Q: The target is Stonustoxin subunit alpha-like from Clupeocephala, possibly just one domain of it. Its sequence is: HQLTLDPNTLNQWLRLSERKRAIIQTKKKQPYPDHPDRFDYWFQVLCRESVCGRCYWELEWSGTRVFISVSYKSISRKGRGNECGFGCNDQSWSLICFPSKYSFRHNNIETDLPVKSISSRIGVYVDHSAGTLSFYSVSDTMSLIHTVQTTFTQPLYPGFNVVKRVSSVKLC

The starting design, a 78-residue minibinder, is: MKLTKAQLEKLNDLIIPYFIEDDKEEVLRDLEQYVRDNGFSGDALLIVQIVRQGIEEGMPEDVVVAAMYAAYDRLKAQ

Folding the sequences together gives this model.
Amino acid sequence: HQLTLDPNTLNQWLRLSERKRAIIQTKKKQPYPDHPDRFDYWFQVLCRESVCGRCYWELEWSGTRVFISVSYKSISRKGRGNECGFGCNDQSWSLICFPSKYSFRHNNIETDLPVKSISSRIGVYVDHSAGTLSFYSVSDTMSLIHTVQTTFTQPLYPGFNVVKRVSSVKLC
Amino acid sequence: MKLTKAQLEKLNDLIIPYFIEDDKEEVLRDLEQYVRDNGFSGDALLIVQIVRQGIEEGMPEDVVVAAMYAAYDRLKAQ
Repeated sequence: HQLTLDPNTLNQWLRLSERKRAIIQTKKKQPYPDHPDRFDYWFQVLCRESVCGRCYWELEWSGTRVFISVSYKSISRKGRGNECGFGCNDQSWSLICFPSKYSFRHNNIETDLPVKSISSRIGVYVDHSAGTLSFYSVSDTMSLIHTVQTTFTQPLYPGFNVVKRVSSVKLC
Repeated sequence: MKLTKAQLEKLNDLIIPYFIEDDKEEVLRDLEQYVRDNGFSGDALLIVQIVRQGIEEGMPEDVVVAAMYAAYDRLKAQ
């Protein structure tokens, strides 16, 4: 099943590119209509589809800092508070990709990850019933970045945060 | 001086590019122009001064942003 970006959640400082498969930061506020589901401060978007059962998907990213996340749909959308930011609350989990490292953020606690291989391609695996979330660096090989064991109480939706204009994320 | 809702929204739209731009001088120029054109003083002028200081001193982006929004929130509360 193919994931799609939900334009109703898309922050006004982001736009879709590459046949609506990629997001990029813009310099100019986009004229998107108000929507209750739209993030109005955090530079974020959610996918329209939940990931359930055992799901695996891949993204390409570039730039200085991107967030590759999963979130409950109930995450708050409005304002500057941590309740809206991916990985800043108990409703969302984020891998943060830098050119030279990865970090993981949940409940606003950010942990640098001791990995040796940085790739522009990330794989994400969810086993919802087992409470497993895993991130992989994908190149000519596939290297585990981080695994989370928890209990998921709601459907999970992929989500992305992009802060700088040179940064982008593309669904593969 | 009390800003209207529309003036506060425009001011916020001028602040946001500070997070986005690698070259902060354009942000400063646009903020200065807006504040000057409307004769704003107090916390609105302070936002301009915070951006200028952040550029001149190479301050961390998150510190500058926090200071700007502290002033912005005071304006909004008037």

Where do they meet?

A: Mostly on target loops, which carry aromatic Trp13, Tyr41 and Phe43, positively charged Lys27, Lys29, Arg80, Lys164 and Arg165, and Val163. A strand contributes Gln25. The binder faces them with helices 1 and 4 and the stretch leading into helix 2. All structures and outcomes here are computed from predicted interfaces, not measured. Each round is compared with the best design so far, called the reference.

Q: What happens with I16K, E21I, Y69W and D73G together?

A: Predicted binding is greatly reduced, and no reliable pose emerges. In the reference, binder Ile16 rests against the target's three aromatics and Tyr69 against target Tyr41 and Arg80, while Glu21 and Asp73 pair with target Arg165 and Arg80. Putting a charge among aromatics and removing two salt bridges could each hurt, but their effects cannot be separated.

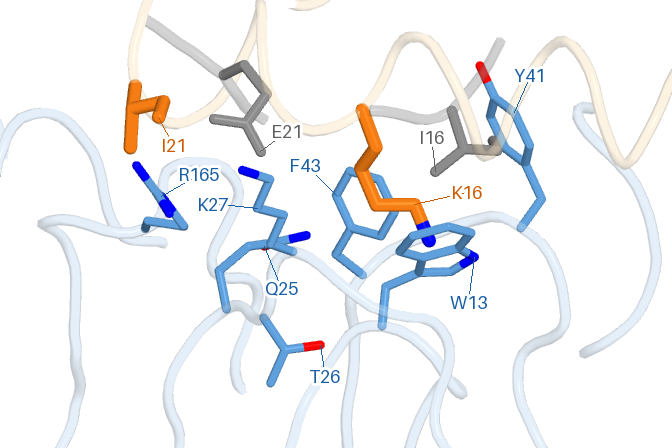
E21I and I16K overlaid on the reference pose near target Trp13, Tyr41, Phe43 and Arg165, with old side chains gray, new ones orange and target residues blue. Only one of the repeated predictions is pictured each time, with dashes for its possible hydrogen bonds; the discussion ignores those that don't recur across predictions.

Q: And E21D alone, in the loop after helix 1?

A: It scores far below the reference. Binder Glu21 lies against target Lys27 and forms a salt bridge with Arg165, whereas the aspartate variant has no dependable placement. The charge is the same, so the longer reach of glutamate probably matters.

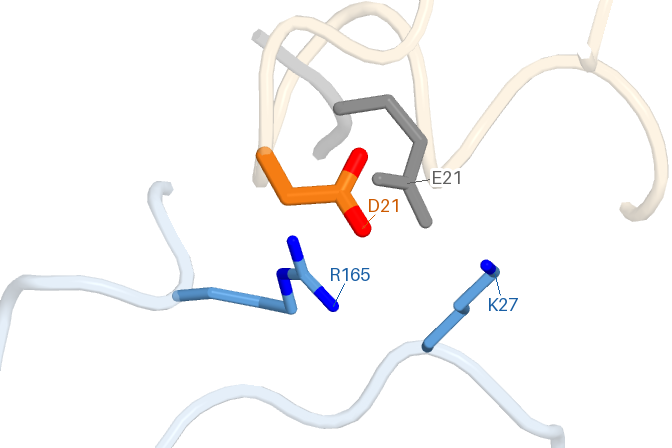
E21D overlaid on the reference pose, with target Lys27 and Arg165.

Q: What about D13W, P17F, V65I and D73M?

A: The set is predicted to be severely damaging, leaving the pose uncertain. It removes the salt bridges from binder Asp13 to target Lys29 and from Asp73 to Arg80. It also enlarges binder Pro17, which sits on target Trp13, and Val65, which grazes target Tyr41. Lost charge pairing and crowding are both plausible causes.

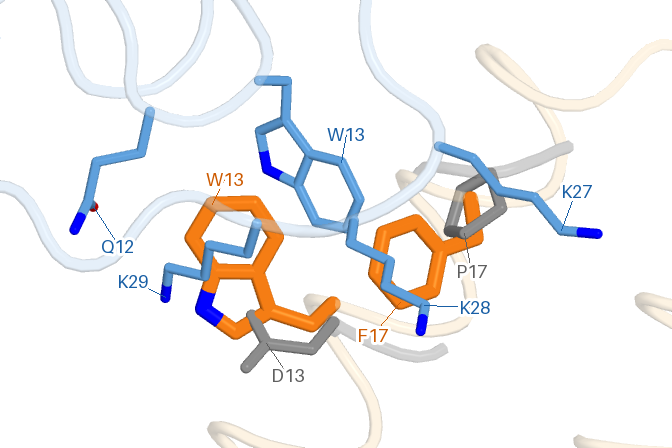
D13W and P17F overlaid on the reference pose, with target Trp13, Lys27 and Lys29.

Q: How does P17Q fare, in helix 1?

A: It comes out ahead in the prediction and becomes the reference. Binder Gln17 keeps the contact with target Trp13 and adds a hydrogen bond to the backbone of target Lys27, which proline cannot donate. Glutamine may also suit the helix better. Nearby, binder Phe19 shifts from target Tyr41 toward Val163.

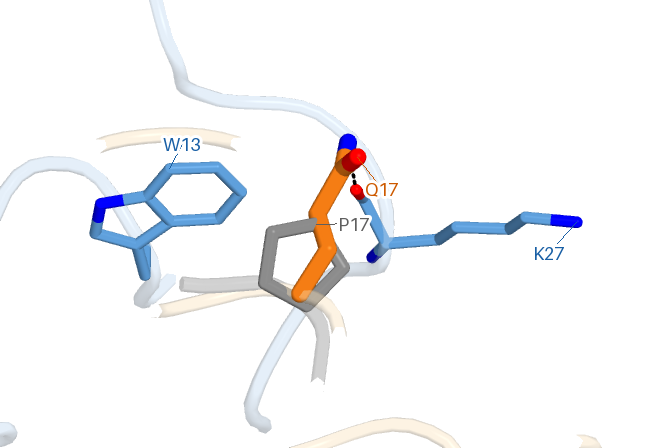
P17Q with target Trp13 and Lys27.

Q: What does F19I do in the same helix?

A: Predicted binding is improved, so it is carried forward. Binder Phe19 touches target Phe43 and Val163; Ile19 touches Phe43 and Tyr41, and keeps the backbone hydrogen bond to target Lys164. The compact, branched side chain may fit better against the two rings, although binder Asp13 loses its packing against target Lys29.

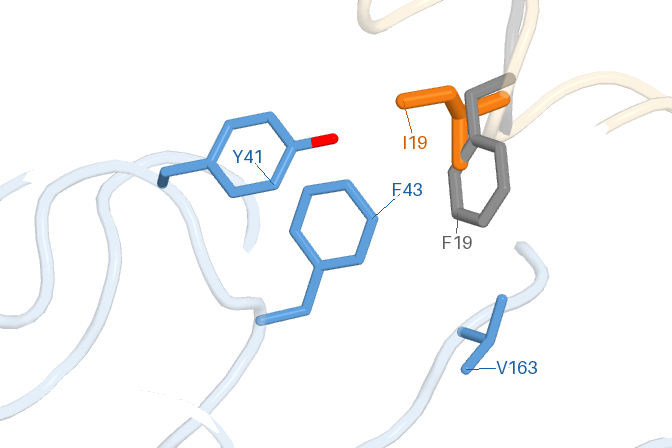
F19I with target Tyr41, Phe43 and Val163.

Q: And D13M, earlier in helix 1?

A: This is expected to hurt badly. Binder Asp13 lies against target Trp13 and pairs with Lys29, while methionine loses the salt bridge and only brushes the ring. Binder Gln17 also slips off target Trp13, and Ile20 off Phe43, despite a new backbone hydrogen bond to Arg165. The charge pair may help hold the whole helix in position.

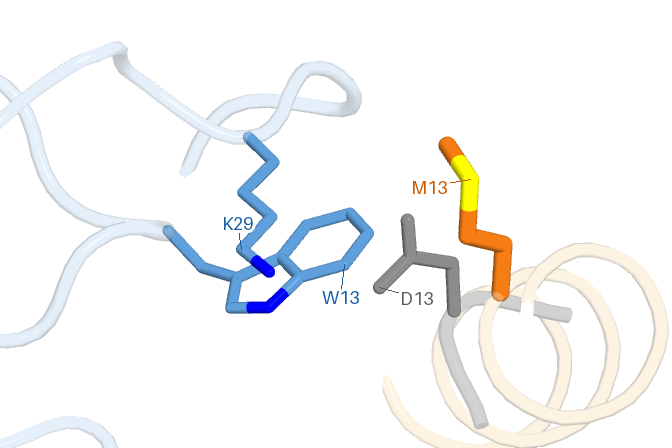
D13M with target Trp13 and Lys29.

Q: What comes of I55V in helix 3, with V63E, Y72W and K76A in helix 4?

A: The variant scores above the reference, and all four mutations are kept. None of the old residues touches the target consistently, and of the new ones only Trp72 reaches it, grazing target Arg80. The contacts explain little. A more negative binder might suit this positive site, but no single mutation can be credited.

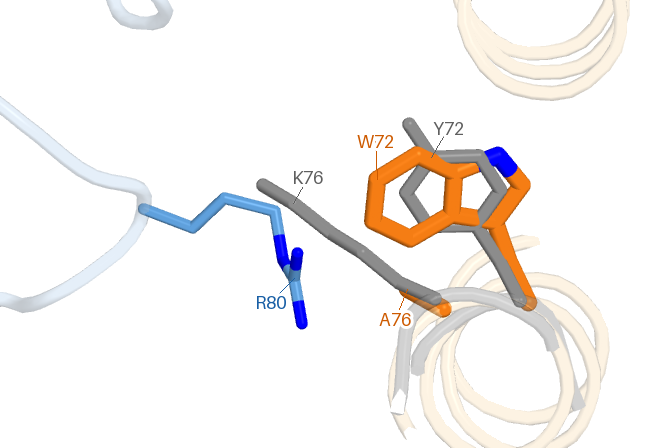
Y72W and K76A with target Arg80.

Q: How about I20T, at the end of helix 1?

A: It comes out behind in the prediction. Binder Ile20 nestles against target Trp13, Gln25 and Phe43. Threonine keeps the last two and gains a backbone hydrogen bond with target Arg165, but loses Trp13, while binder Glu21 stops packing against target Lys27. The new bond apparently cannot replace the hydrophobic contact.

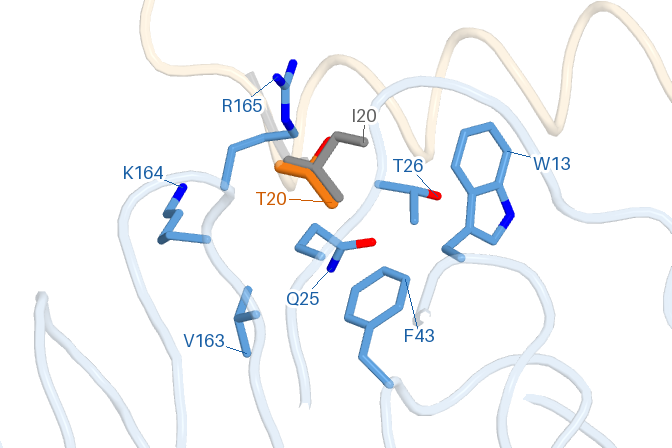
I20T with target Trp13, Gln25, Phe43 and Arg165.

Q: What is the effect of D73W, in helix 4?

A: Predicted binding is sharply reduced, with no trustworthy pose. Binder Asp73 forms a salt bridge with target Arg80. Tryptophan can stack against arginine in principle, but here the lost charge, the added bulk or both seem to outweigh that possibility.

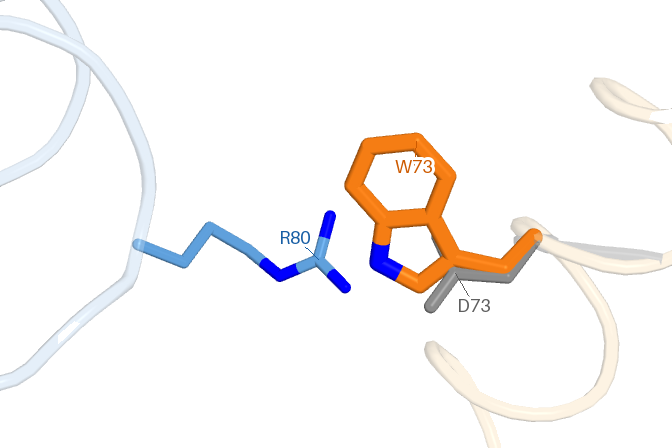
D73W overlaid on the reference pose, with target Arg80.

Q: And I20L?

A: Leucine scores below isoleucine. It touches the same target residues, Trp13, Gln25 and Phe43, and binder Asp13 regains packing against target Lys29. However, binder Glu21 loses its salt bridge with target Arg165. Moving the side chain's branch point may disturb the neighbouring loop, which suggests that shape matters as well as hydrophobicity.

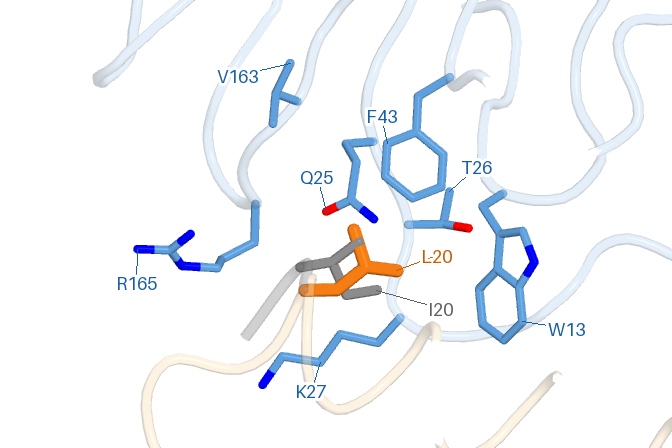
I20L with target Trp13, Gln25, Phe43 and Arg165.

Q: What about Y18D, also in helix 1?

A: It is predicted to be damaging. Binder Tyr18 has no lasting target contact, and aspartate only skims target Lys164. Binder Ile20 gains the backbone hydrogen bond with target Arg165, while Glu21 loses its packing against Lys27. These shifts give no clear cause; tyrosine may support the binder's own fold.

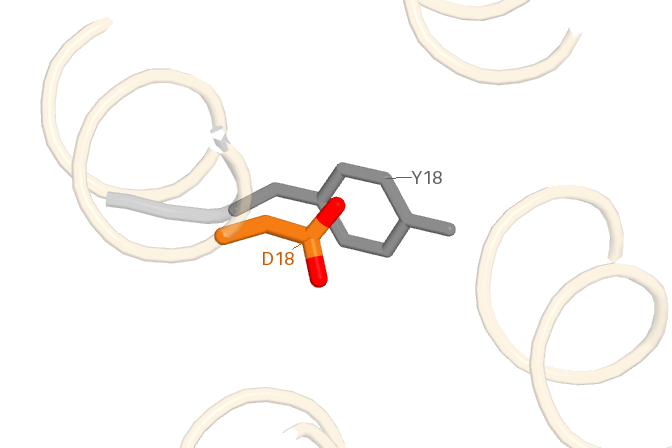
Y18D, with no target residue close enough to be drawn.

Q: How does I20S compare?

A: Predicted binding is reduced. Binder Ser20 keeps target Gln25 but loses both Trp13 and Phe43. As with threonine, the backbone bond to target Arg165 appears and binder Glu21 stops packing against target Lys27. A small polar side chain probably leaves the aromatic patch poorly covered.

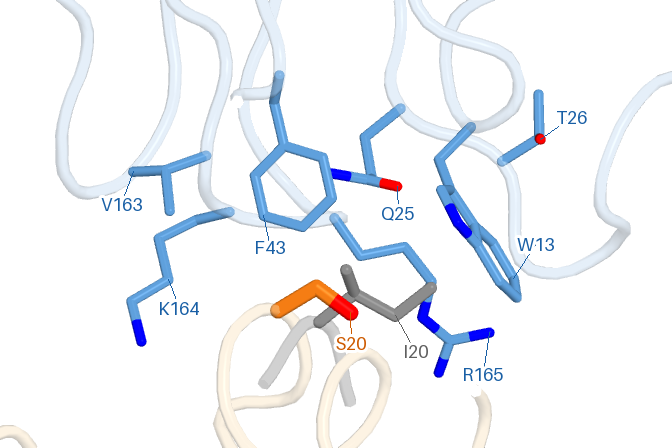
I20S with target Trp13, Gln25, Phe43 and Arg165.

Q: What happens with Q17Y, I20D, E21Q and E61Q?

A: Together they come out far behind in the prediction, without a convincing pose. Binder position 17 gains bulk beside target Trp13, and position 20 brings a charge to the aromatic patch. Binder Glu21 and Glu61 lose the charges that pair with target Arg165 and Lys164. Any of these could contribute.

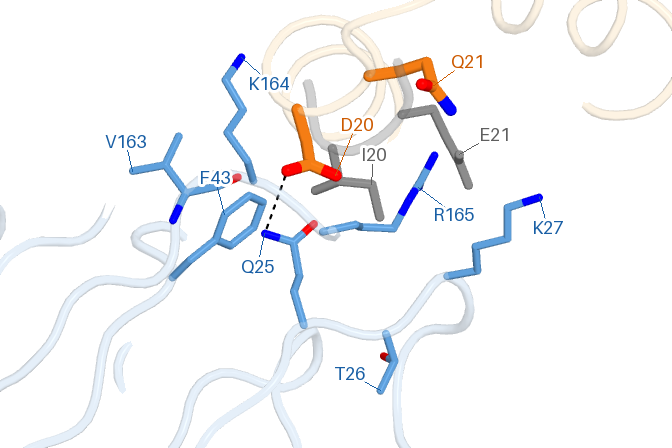
I20D and E21Q with target Gln25, Lys27, Phe43 and Arg165.

Q: And D22T, in the loop after helix 1?

A: It is predicted to be advantageous and joins the reference. Old and new side chains alike only graze target Lys164, so the effect looks indirect. Binder Gln17 and Ile20 now both rest against target Lys27, and Ile20 gains the backbone hydrogen bond with Arg165 while keeping its aromatic contacts. Threonine may reshape the loop so that its neighbours sit more snugly.

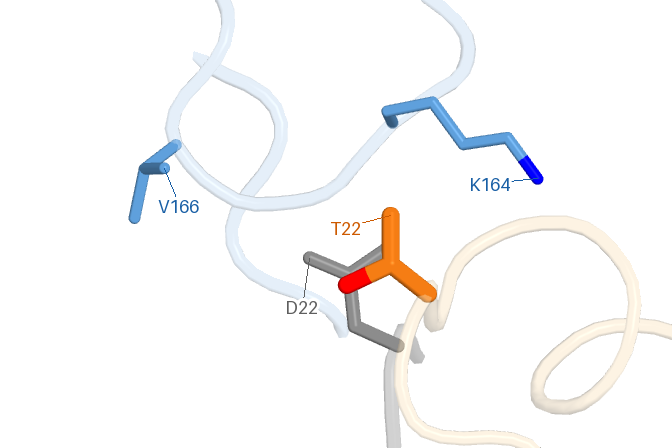
D22T with target Lys164 and Val166.

Q: What does I20V do?

A: It scores far below the reference. Valine, one carbon smaller, still touches target Trp13, Gln25 and Phe43 but loses Lys27 and Arg165, including the backbone bond. Binder Gln17 trades its packing against target Trp13 and Lys27 for a hydrogen bond to the Lys27 backbone, and Asp13 gains packing against Lys29. Isoleucine's extra carbon seems necessary to span the site.

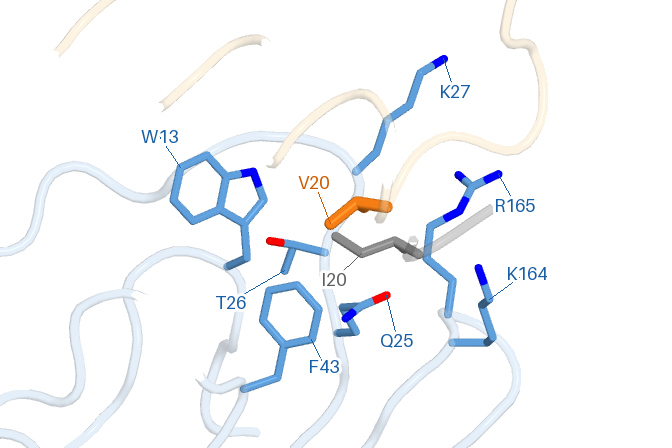
I20V with target Trp13, Lys27, Phe43 and Arg165.

Q: What about Q17P, I19F, V55I and W72Y, which restore four starting residues?

A: The combination is expected to hurt considerably. Binder Pro17 keeps target Trp13 but loses Lys27, and Ile20 loses its backbone bond with target Arg165. Binder Phe19 has the same partners as Ile19, Tyr72 no longer reaches target Arg80, and position 55 still makes no steady contact. This agrees with the earlier predicted gains at 17 and 19 without isolating either.

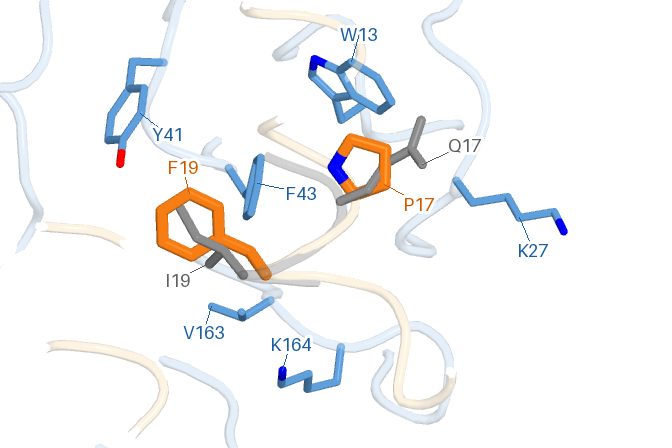
I19F and Q17P with target Trp13, Lys27, Tyr41 and Phe43.

Q: And I20W?

A: Predicted binding is heavily reduced, and the binder finds no reliable placement. Binder Ile20 fits among target Trp13, Gln25, Lys27, Phe43 and Arg165. Tryptophan's double ring is probably too large for that space.

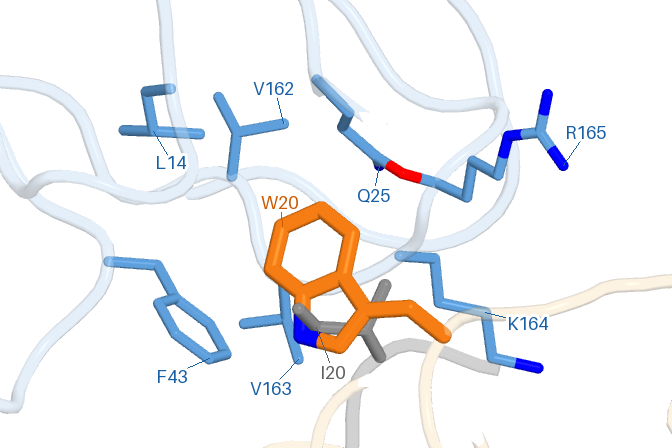
I20W with target Gln25, Phe43, Val163 and Arg165.

Q: How do D13M, Q17D, E61F and Y69F fare?

A: They come out far behind in the prediction, with the pose unresolved. Binder Asp13 and Glu61 give up the charges that pair with target Lys29 and Lys164. Binder position 17 becomes shorter and charged beside target Trp13, and Tyr69 loses its hydroxyl near target Tyr41 and Arg80. D13M is already very costly alone, so the other three cannot be judged.

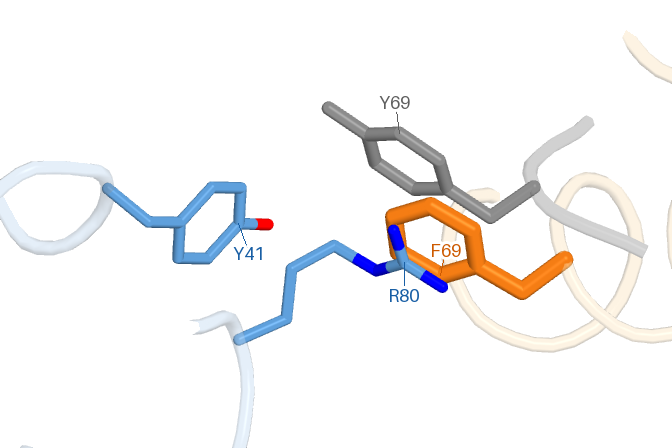
Y69F overlaid on the reference pose, with target Tyr41 and Arg80.

Q: Which design is best overall?

A: The one carrying P17Q, F19I, D22T, I55V, V63E, Y72W and K76A. It scores far above the start, and its predicted interface is confident. Its sequence is: MKLTKAQLEKLNDLIIQYIIETDKEEVLRDLEQYVRDNGFSGDALLIVQIVRQGVEEGMPEDEVVAAMYAAWDRLAAQ

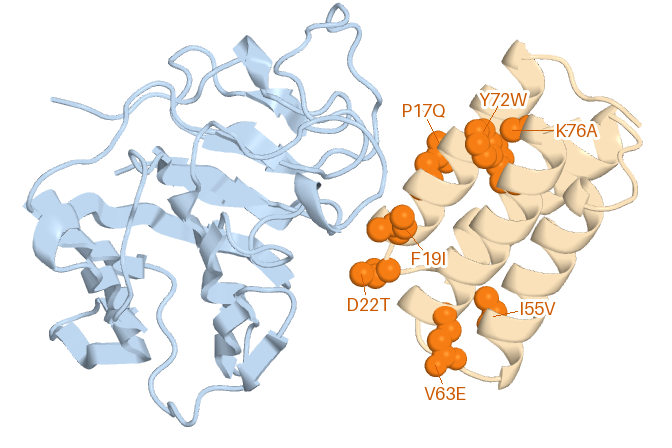
The final complex, with the target pale blue, the binder pale orange and side chains that differ from the start as orange spheres.

Q: What does this target want from a binder?

A: The predictions favor a closely fitted hydrophobic centre ringed by acidic residues. Binder Ile16, Ile19 and Ile20 cover the patch formed by target Trp13, Tyr41 and Phe43, with backbone hydrogen bonds from positions 19 and 20 to target Lys164 and Arg165. Isoleucine is preferred over phenylalanine at 19 and over every alternative tried at 20. Glutamine suits binder position 17, beside target Trp13 and Lys27, and threonine suits loop position 22.

Around that centre, binder Asp13 pairs with target Lys29, Glu21 with Lys27 and Arg165, and Asp73 with Arg80, and single mutations support keeping all three. Binder Glu26 pairs with target Lys27, Glu61 pairs with Lys164, and Tyr69 rests against Tyr41 and Arg80, though these three, like Ile16, are never tested alone.

The predictions argue against replacing binder Asp13 or Asp73 with large hydrophobic residues, shortening Glu21, or changing the size or shape of Ile20. They also disfavor aspartate in place of Tyr18, a reminder that a residue can matter without steadily touching the target.